Designing a minibinder against a Bacteroides SusE domain-containing protein

The target is a SusE domain-containing protein from Bacteroides, or possibly one domain of it: MKKKINYILGIFLFSTLFFSCENNMEEVVVTPDNGPENVAVDTDIPLICTADNAKDTVFVISWSAADFGKDISSTYTLQLDVVGNDFTNAQEIVAGNNIFQKHLTSDNLNSIMHKLNQPIDVATDLEVRIMARPMVLGSSEPVLPVLYSSSKVKLNVTSFAMAPLHLIGSMFGVYFVDPNVWDIANYRYVMFRDDPLGIDQYTGFIRGFDPTTYAGQFKFINDGDLNTYTMYGKKDGALSLSGGNFELDKDGYYIITASTSQMTYSIKEYDASSALVYTEMQLVGSGVSTTQTLSQAYYDPHIWIIDDVTLTTGELVFQSGSTIWSAKTFPYGKGVLDGEKISVTKAGNYYIKFNDLTGHYVFYQKK

The starting binder is: MKIVEFLGKNFTEEKLKKIRDFLIEEFGRKKYHEIVNELQKEAIEDLKKDPNNKDLRKAFNTVMGILYQ

Predicted starting complex, target first:
């Protein structure tokens, strides 16, 4: 009896506290203006991200706490989007609980640019705002809103593509056309990627031969110089800096993949016997001064090349008669029939490779 | 003569690696790679003259891969 009365009194007292808060004009009202403030950048702009500065801090942003009308902790997050999108496609980087500054590396910004589907090598204006998410209070407390900084920071970012990886070795010496098949400076066997940044995987297409006809070997090599190059061989089913040569032991076509970050590879034979045979291939569009004709590689009739061509900013497709391959990305991509045109984002002199089996292309800027 | 075939027949992989490392230390990587490039060119010319020489072809593939590490 007395415990039940005390419980009922506790409920009424709790209700009076709730009613007292409602009658008190001091009730906390949280508005958009209470978000994080004093958003400031302590770095130079524009930001040019490269492989050389990938691990360096290039952007530092700071802010003041959001005001929730009480002393509570919040988790702060950077929202980054292209100027003009009003953060509708914002990408997020968590700064942390009661953290008021964030350092970003070039890799961090490169990843953001990729997630925003922005082109490589193009200076792009981004906006940054700070989001504050308050800690969850007890079930009897008001639900506090997420708040955003009213101010935003503009930044200008130029992103970069994954560095080239090349095949190297005697597998490309089958007709003795290239005397430099083991030369570290030989760019002619540069590998493809499906896109400039995505999954760290390179793809190559090579012709294997019966060893009684031609026995060839190969490795992978980075885009280094005489003093800095790295070769990747085979050891214990993985890539290794101390590994030996790869070999192919059958006549046929092979898809070769490599990931230098994972130190993995794959080698798979595939059937090209029903593949269409093209007798011409052209590079067409505003990215070249005149339509360019590609030549078949001497080692593989499905590989089409241009040894040296000047590109300007513009659009390109690969074309054979009425057949058109393209994809938006540059300098790597996997063209599809009647895809978006290739957007050339960096003018210069190029070696170009295209695979008519898969639509893969690579634009290698000559040094 | 066929220098690459000679190297392949008379030196183990381990010995070829030791020769490579000694030459790199003695001449530096730039000069070493110039020497290896010339050796490759000579081997390709020898293969053109003797395209059915399986011993030379096997030696070319094995030796050049080791020397270019």
């Amino acid at each position: 009896m007395k415990k039940k009365i005390n419980y009922i009194l506790g409920i009424f007292l709790f209700s009076t506290l709730f009613f007292s808060c409602e009658n008190n004009m001091e009730e906390v009202v949280v508005t958009p203006d209470n978000g994080p403030e004093n958003v400031a950048v302590d770095t130079d702009i524009p930001l040019i991200c490269t492989a050389d500065n990938a691990k360096d801090t290039v952007f530092v942003i700071s802010w003041s706490a959001a005001d929730f009308g009480k002393d509570i902790s919040s988790t702060y997050t950077l929202q980054l989007d292209v100027v003009g999108n009003d953060f509708t496609n914002a990408q997020e980087i968590v700064a942390g609980n009661n953290i008021f500054q964030k350092h970003l590396t070039s890799d961090n910004l490169n990843s953001i640019m990729h997630k925003l589907n922005q082109p490589i090598d193009v200076a792009t204006d981004l906006e940054v705002r700070i989001m504050a998410r308050p800690m969850v209070l007890g079930s009897s407390e008001p639900v506090l809103p997420v708040l955003y900084s009213s101010s935003k920071v503009k930044l200008n970012v130029t992103s970069f593509a994954m560095a080239p990886l090349h095949l190297i070795g005697s597998m490309f010496g089958v007709y003795f056309v290239d005397p430099n098949v083991w030369d570290i400076a030989n760019y002619r066997y540069v590998m493809f990627r499906d896109d400039p940044l995505g999954i760290d995987q390179y793809t190559g297409f090579i012709r294997g031969f019966d060893p009684t006809t031609y026995a060839g070997q190969f490795k992978f090599i980075n885009d280094g110089d005489l003093n800095t190059y790295t070769m990747y061989g085979k050891k214990d089913g993985a890539l290794s800096l101390s590994g030996g040569n790869f070999e192919l032991d059958k006549d046929g076509y092979y898809i070769i993949t490599a990931s230098t970050s994972q130190m993995t590879y794959s080698i798979k034979e595939y059937d090209a016997s029903s593949a269409l045979v093209y007798t011409e291939m052209q590079l067409v569009g505003s990215g070249v001064s005149t339509t360019q004709t590609l030549s078949q590689a001497y080692y593989d009739p499905h590989i089409w090349i241009i040894d040296d061509v000047t590109l300007t900013t513009g659009e390109l497709v690969f074309q054979s008669g009425s057949t058109i391959w393209s994809a938006k990305t540059f300098p790597y991509g996997k063209g599809v029939l009647d895809g978006e045109k290739i957007s050339v984002t960096k003018a210069g002199n190029y070696y170009i490779k295209f695979n008519d089996l898969t639509g893969h292309y690579v634009f290698y800027q000559k040094k | 003569m066929k220098i690459v075939e000679f190297l392949g027949k008379n030196f183990t992989e381990e010995k070829l690696k030791k020769i490579r490392d000694f030459l790199i230390e003695e001449f530096g990587r730039k000069k070493y790679h110039e020497i290896v490039n010339e050796l490759q060119k000579e081997a390709i010319e020898d293969l053109k003259k003797d395209p059915n020489n399986k011993d030379l072809r096997k030696a070319f593939n094995t030796v050049m891969g080791i020397l270019y590490q």

All structures and binding effects here are computed, not measured.

What happens when the starting binder takes the replacements N37Q and T62R? Predicted affinity is lower. Originally, N37 on helix 3 grazes target D183, and the backbone of T62 on helix 4 hydrogen-bonds to target Q217. The mutant cannot be placed reliably, so neither longer side chain can be singled out. The starting design stays.

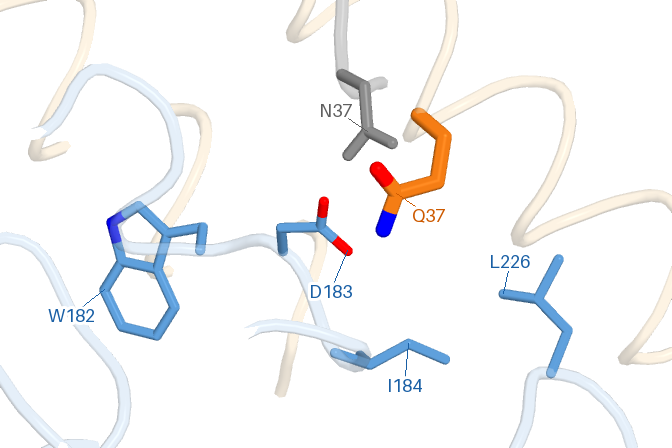
N37Q near target W182, D183, I184 and L226, with the old side chain gray, the new one orange and target residues blue. Throughout, dashed lines are the polar contacts of just the one model drawn; a bond that most other predictions lack is treated as absent in the text.

How does the binder fare with K30E and F60Y? It scores below the starting design, where K30 rests against target L226 and F60 against target S170. One replacement reverses a charge and the other adds a hydroxyl, but without a trustworthy model of the complex, the cause remains open.

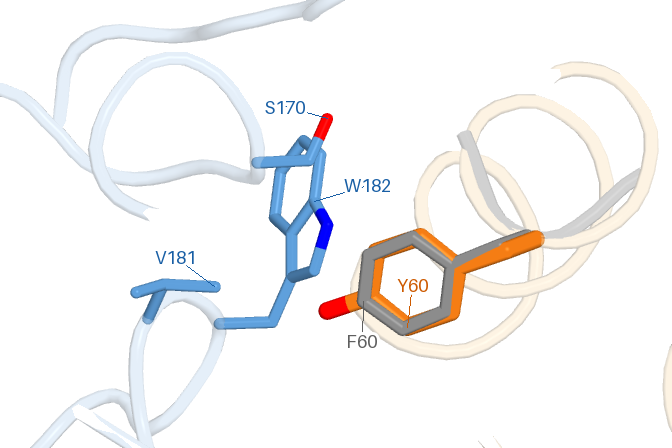
F60Y overlaid on the earlier pose, beside target S170, V181 and W182.

What about N61D with Q69N? This mutant is predicted to bind better and becomes the best design so far. N61 hydrogen-bonds to target S170 and the A215 backbone. D61 keeps the S170 bond and adds others to target W182, the Q217 backbone and, through its own backbone, N245. A carboxylate plausibly suits this cluster of hydrogen-bond donors. The shorter N69 gives up bonds to target Y229 and G243, so position 61 is the likelier source of the gain, though neither replacement is tested alone.

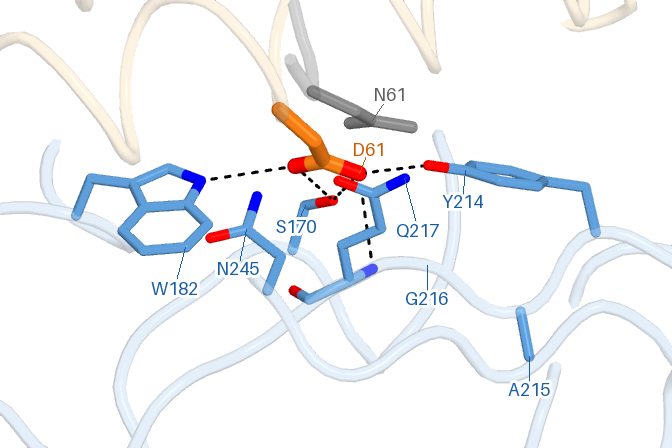
N61D among target S170, W182, A215, Q217 and N245.

How does that design respond to F60M and M64W? The calculation strongly disfavors the pair. Both original side chains lie against target W182, and F60 also meets target V181. Removing one ring while adding a larger one nearby may spoil that fit, although the new arrangement is uncertain.

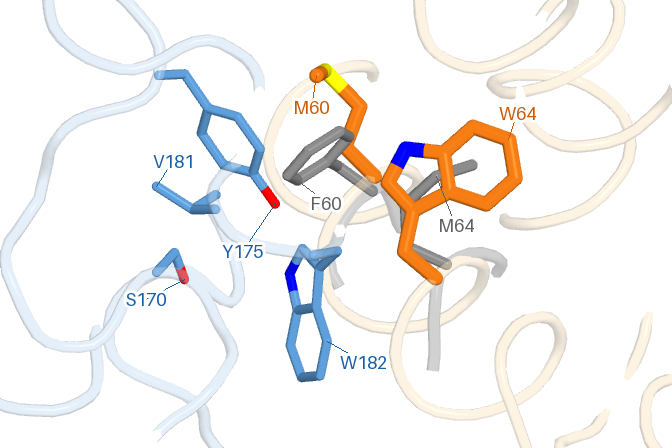
F60M and M64W beside target S170, Y175, V181 and W182.

What follows from D61S and N69Q? Predicted affinity is much lower, and no dependable pose emerges. Position 69 merely regains its starting residue, while serine lacks aspartate's charge and reach and probably cannot bridge target S170, W182 and Q217.

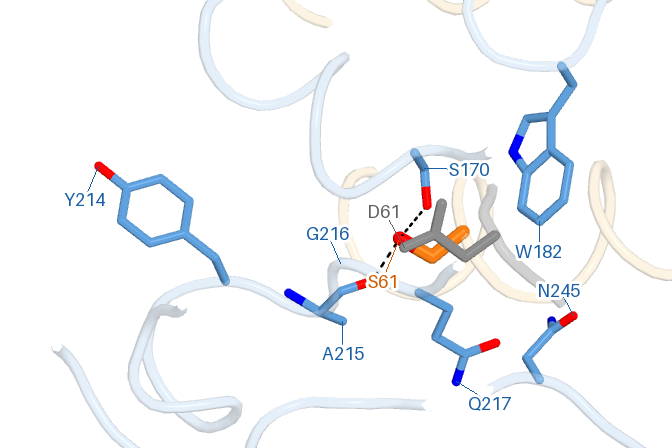
D61S with target S170, W182, Q217 and N245.

Where do R29Y and D61F leave the binder? It scores far below the best design so far. R29 had leaned on target L226, and D61 had held several hydrogen bonds that a phenyl ring cannot make. Losing these is a reasonable explanation, but the mutant's contacts are unresolved.

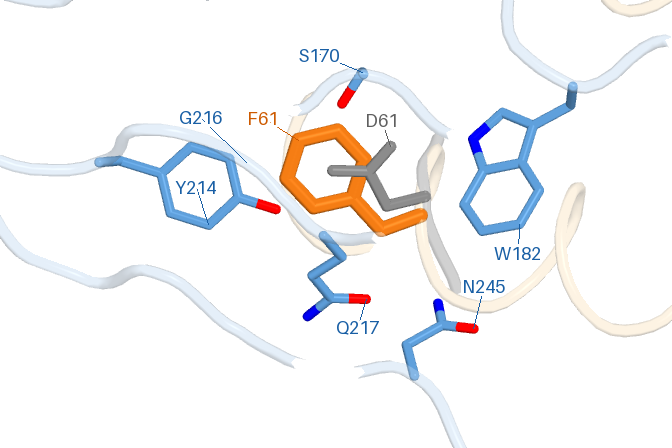
D61F superimposed on the earlier pose, among target S170, W182, Y214 and Q217.

What is the effect of K30D with G65L? The pair is computed to be very unfavorable, with no reliable placement. Beforehand, K30 touches target L226 and the G65 backbone hydrogen-bonds to target K219. Glycine lets a helix approach its partner closely, so leucine may not have room.

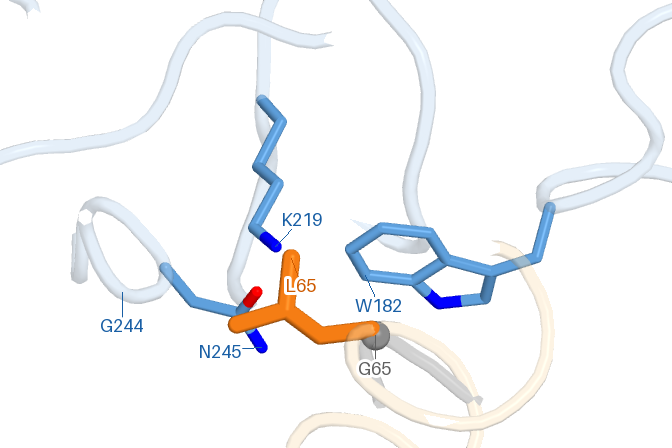
G65L laid onto the earlier pose, near target W182, K219, G244 and N245.

How do K54E and F60M compare? This mutant is predicted to bind much worse, and its position on the target is unclear. K54 only skims target T212, T213 and Y214, whereas F60 sits against target V181 and W182. A second large loss involving F60M suggests that the ring matters, without proving it.

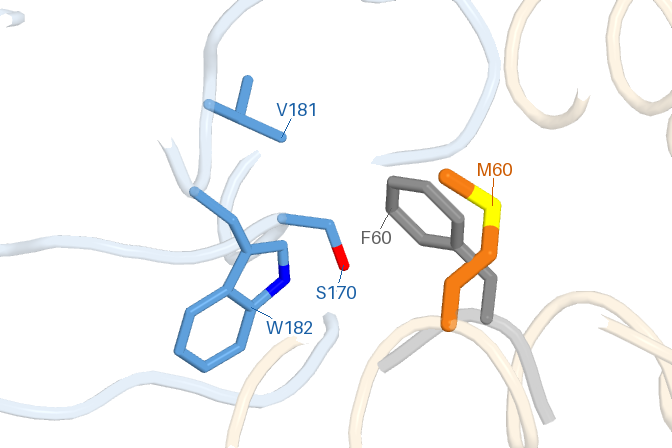
F60M overlaid on the earlier pose, with target S170, V181 and W182.

What comes of combining I24V, K30E and M64S? Predicted affinity is much higher, and all three replacements are carried forward. Position 24, on helix 2, has no lasting target contact before or after. E30 touches target L226 more lightly than lysine did, and the small S64 still meets target W182.

Elsewhere, binder K17 gains a hydrogen bond to the target S242 backbone, R29 gains contact with target Y229, and I44 with target N180, while Q40 loses its hold on target N180 and W182. Smaller side chains may let the binder settle differently, but the contacts do not reveal which replacement is responsible.

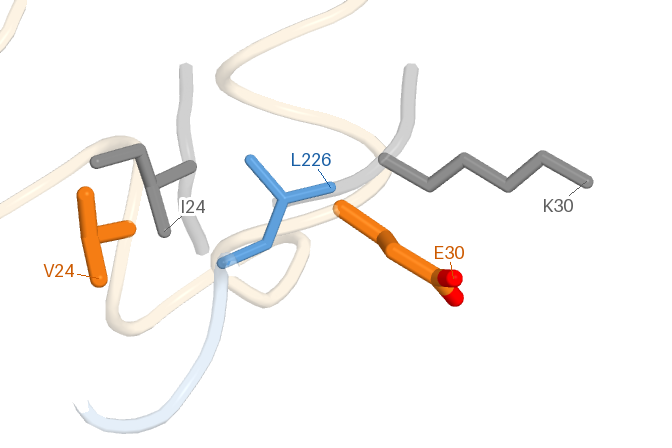
K30E and I24V, with target L226.

What do K48A and F60A do to this design? They are strongly disfavored by the calculation. K48 on helix 3 forms a salt bridge with target D178, and F60 nestles against target Y175 and W182. Neither alanine keeps a steady contact. A new hydrogen bond from binder T62 to target Q217 apparently cannot make up for the lost charge pair and aromatic packing.

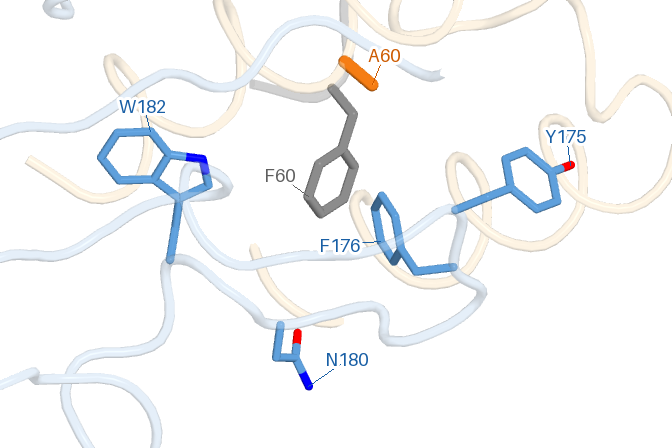
F60A near target Y175, F176, N180 and W182.

And if the replacements are Q40T and F60Y? The mutant scores above the best design so far and takes its place. Q40 by now only brushes target N180, and T40 makes no steady contact. Y60 keeps a ring against target W182 and adds a hydrogen bond to the target V181 backbone, a plausible benefit of its hydroxyl. F60Y was disfavored alongside K30E in the starting binder, so any benefit seems to depend on the surrounding sequence.

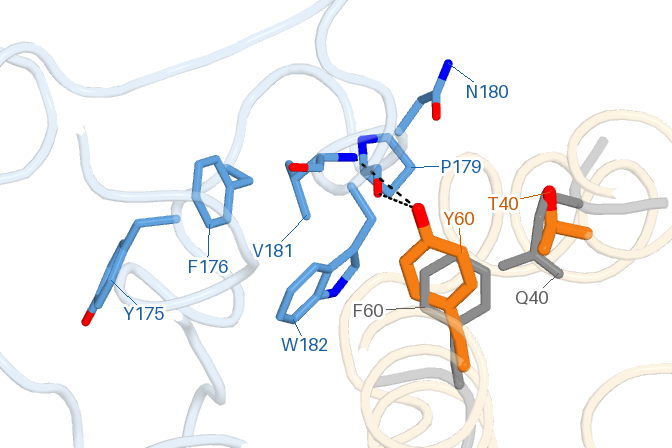
F60Y and Q40T with target Y175, N180, V181 and W182.

How does the binder take L47N, Y60W and Y68D? It is predicted to bind far worse, with no convincing pose. Before the change, L47 contacts target P179, Y60 and Y68 both press on target W182, and Y68 also meets target D183. Tryptophan lacks the tyrosine hydroxyl, and D68 would put a negative charge near target D183. Any of the three could contribute.

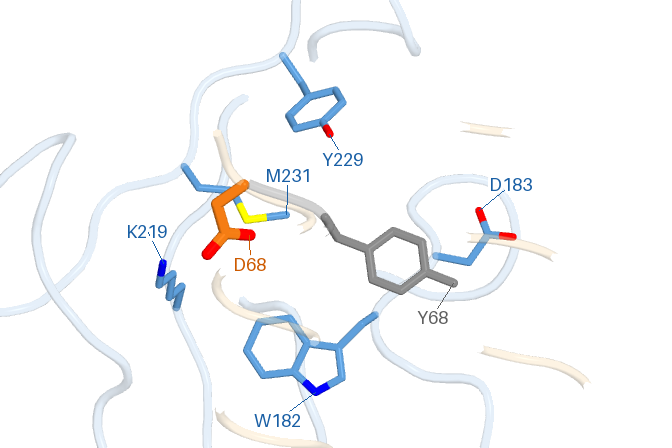
Y68D superimposed on the earlier pose, near target W182, D183, K219 and Y229.

What results from P51N, D61Y and Y68R? The combination is computed to be highly unfavorable, and its geometry is uncertain. P51, in a binder loop, hardly reaches target V174. D61, however, now hydrogen-bonds to target S170, W182 and Y214. A bulky tyrosine probably disrupts that network, while R68 removes a ring from beside target W182.

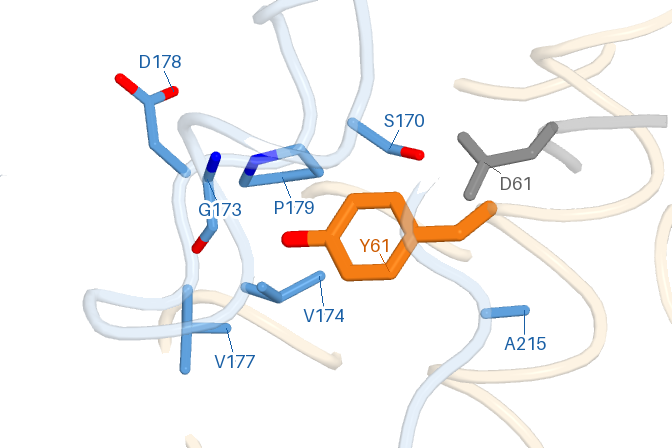
D61Y with target S170, V174, D178, P179 and A215.

Where does a mutant with N52D and T62I fall? It scores far below the best design so far and cannot be positioned with confidence. Loop residue N52 makes only glancing contact with target V174. T62 hydrogen-bonds to target Q217, which an isoleucine side chain cannot do, and this may account for part of the loss.

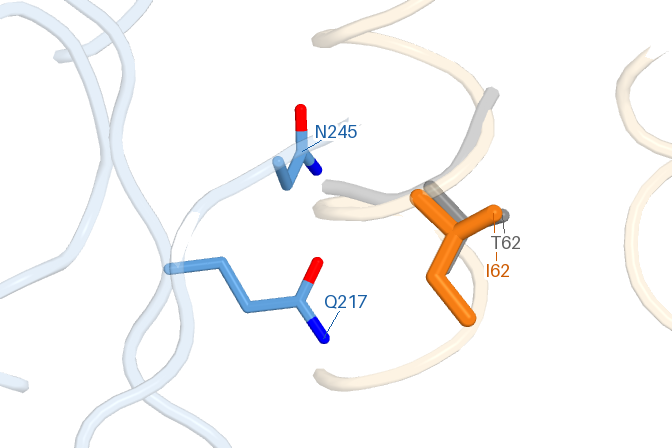
T62I beside target Q217 and N245.

What about I44V together with Y68H? Predicted affinity is far lower. Position 44 shifts from target N180 to P179. H68 retains contact with target W182 and the backbone hydrogen bond to target Y229, but no longer rests on target D183. The smaller ring may cover this patch less well, though the valine could share the blame.

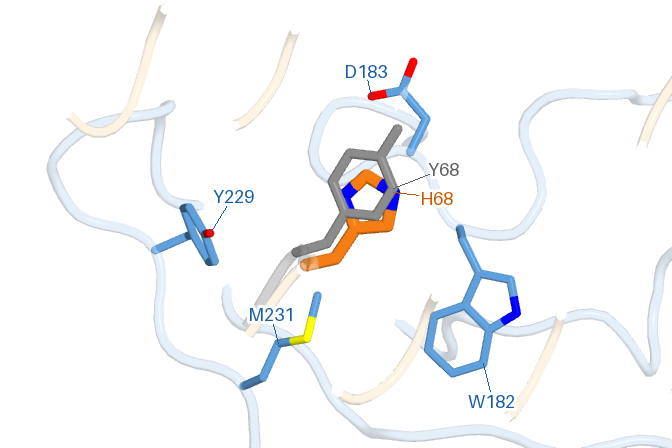
Y68H among target W182, D183, Y229 and M231.

How do R29S and P51V fare? The calculation heavily disfavors them, so neither is kept. S29 trades arginine's hydrogen bond to target Y229 for bonds to target N227 and the L226 backbone. V51 meets target Y175, and binder E30 loses contact with target L226. These exchanges do not readily explain so large a drop, although removing proline may loosen the binder's loop.

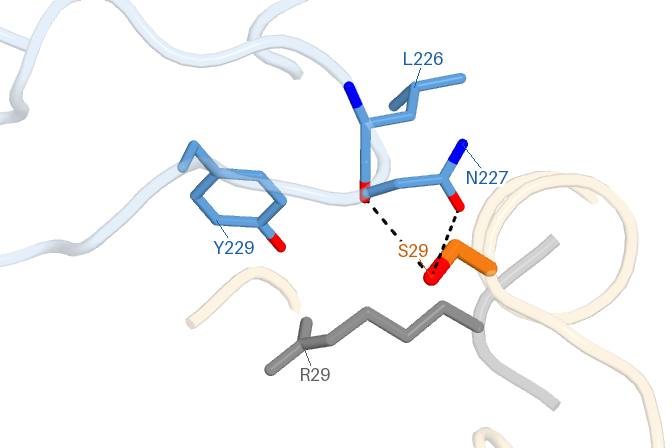
R29S near target L226, N227 and Y229.

The best design overall carries I24V, K30E, Q40T, F60Y, N61D, M64S and Q69N. It has a confidently modelled interface and is predicted to bind far better than the start: MKIVEFLGKNFTEEKLKKIRDFLVEEFGREKYHEIVNELTKEAIEDLKKDPNNKDLRKAYDTVSGILYN

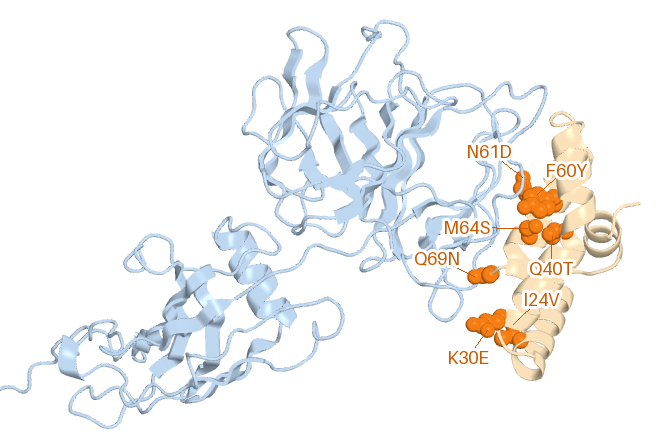
The whole final complex, with the target pale blue, the binder pale orange and side chains that differ from the start as orange spheres.

For this target, the predictions favor a binder whose helix 4 gathers around target W182. They prefer aspartate at 61, bonding to target S170, W182 and Y214, with tyrosines at 60 and 68 for packing. Small residues at 64 and 65 and a hydrogen-bonding threonine at 62 complete that face. Helix 3 supports it, with R29 reaching target Y229, H33 and N37 bonding to target D183, and I44, L47 and K48 covering target P179 and N180.

Because every mutant combines replacements, these preferences remain inferences. The calculations argue against giving up the carboxylate at 61, the ring at 60 or the tyrosine at 68, and against adding bulk at 62, 64 or 65.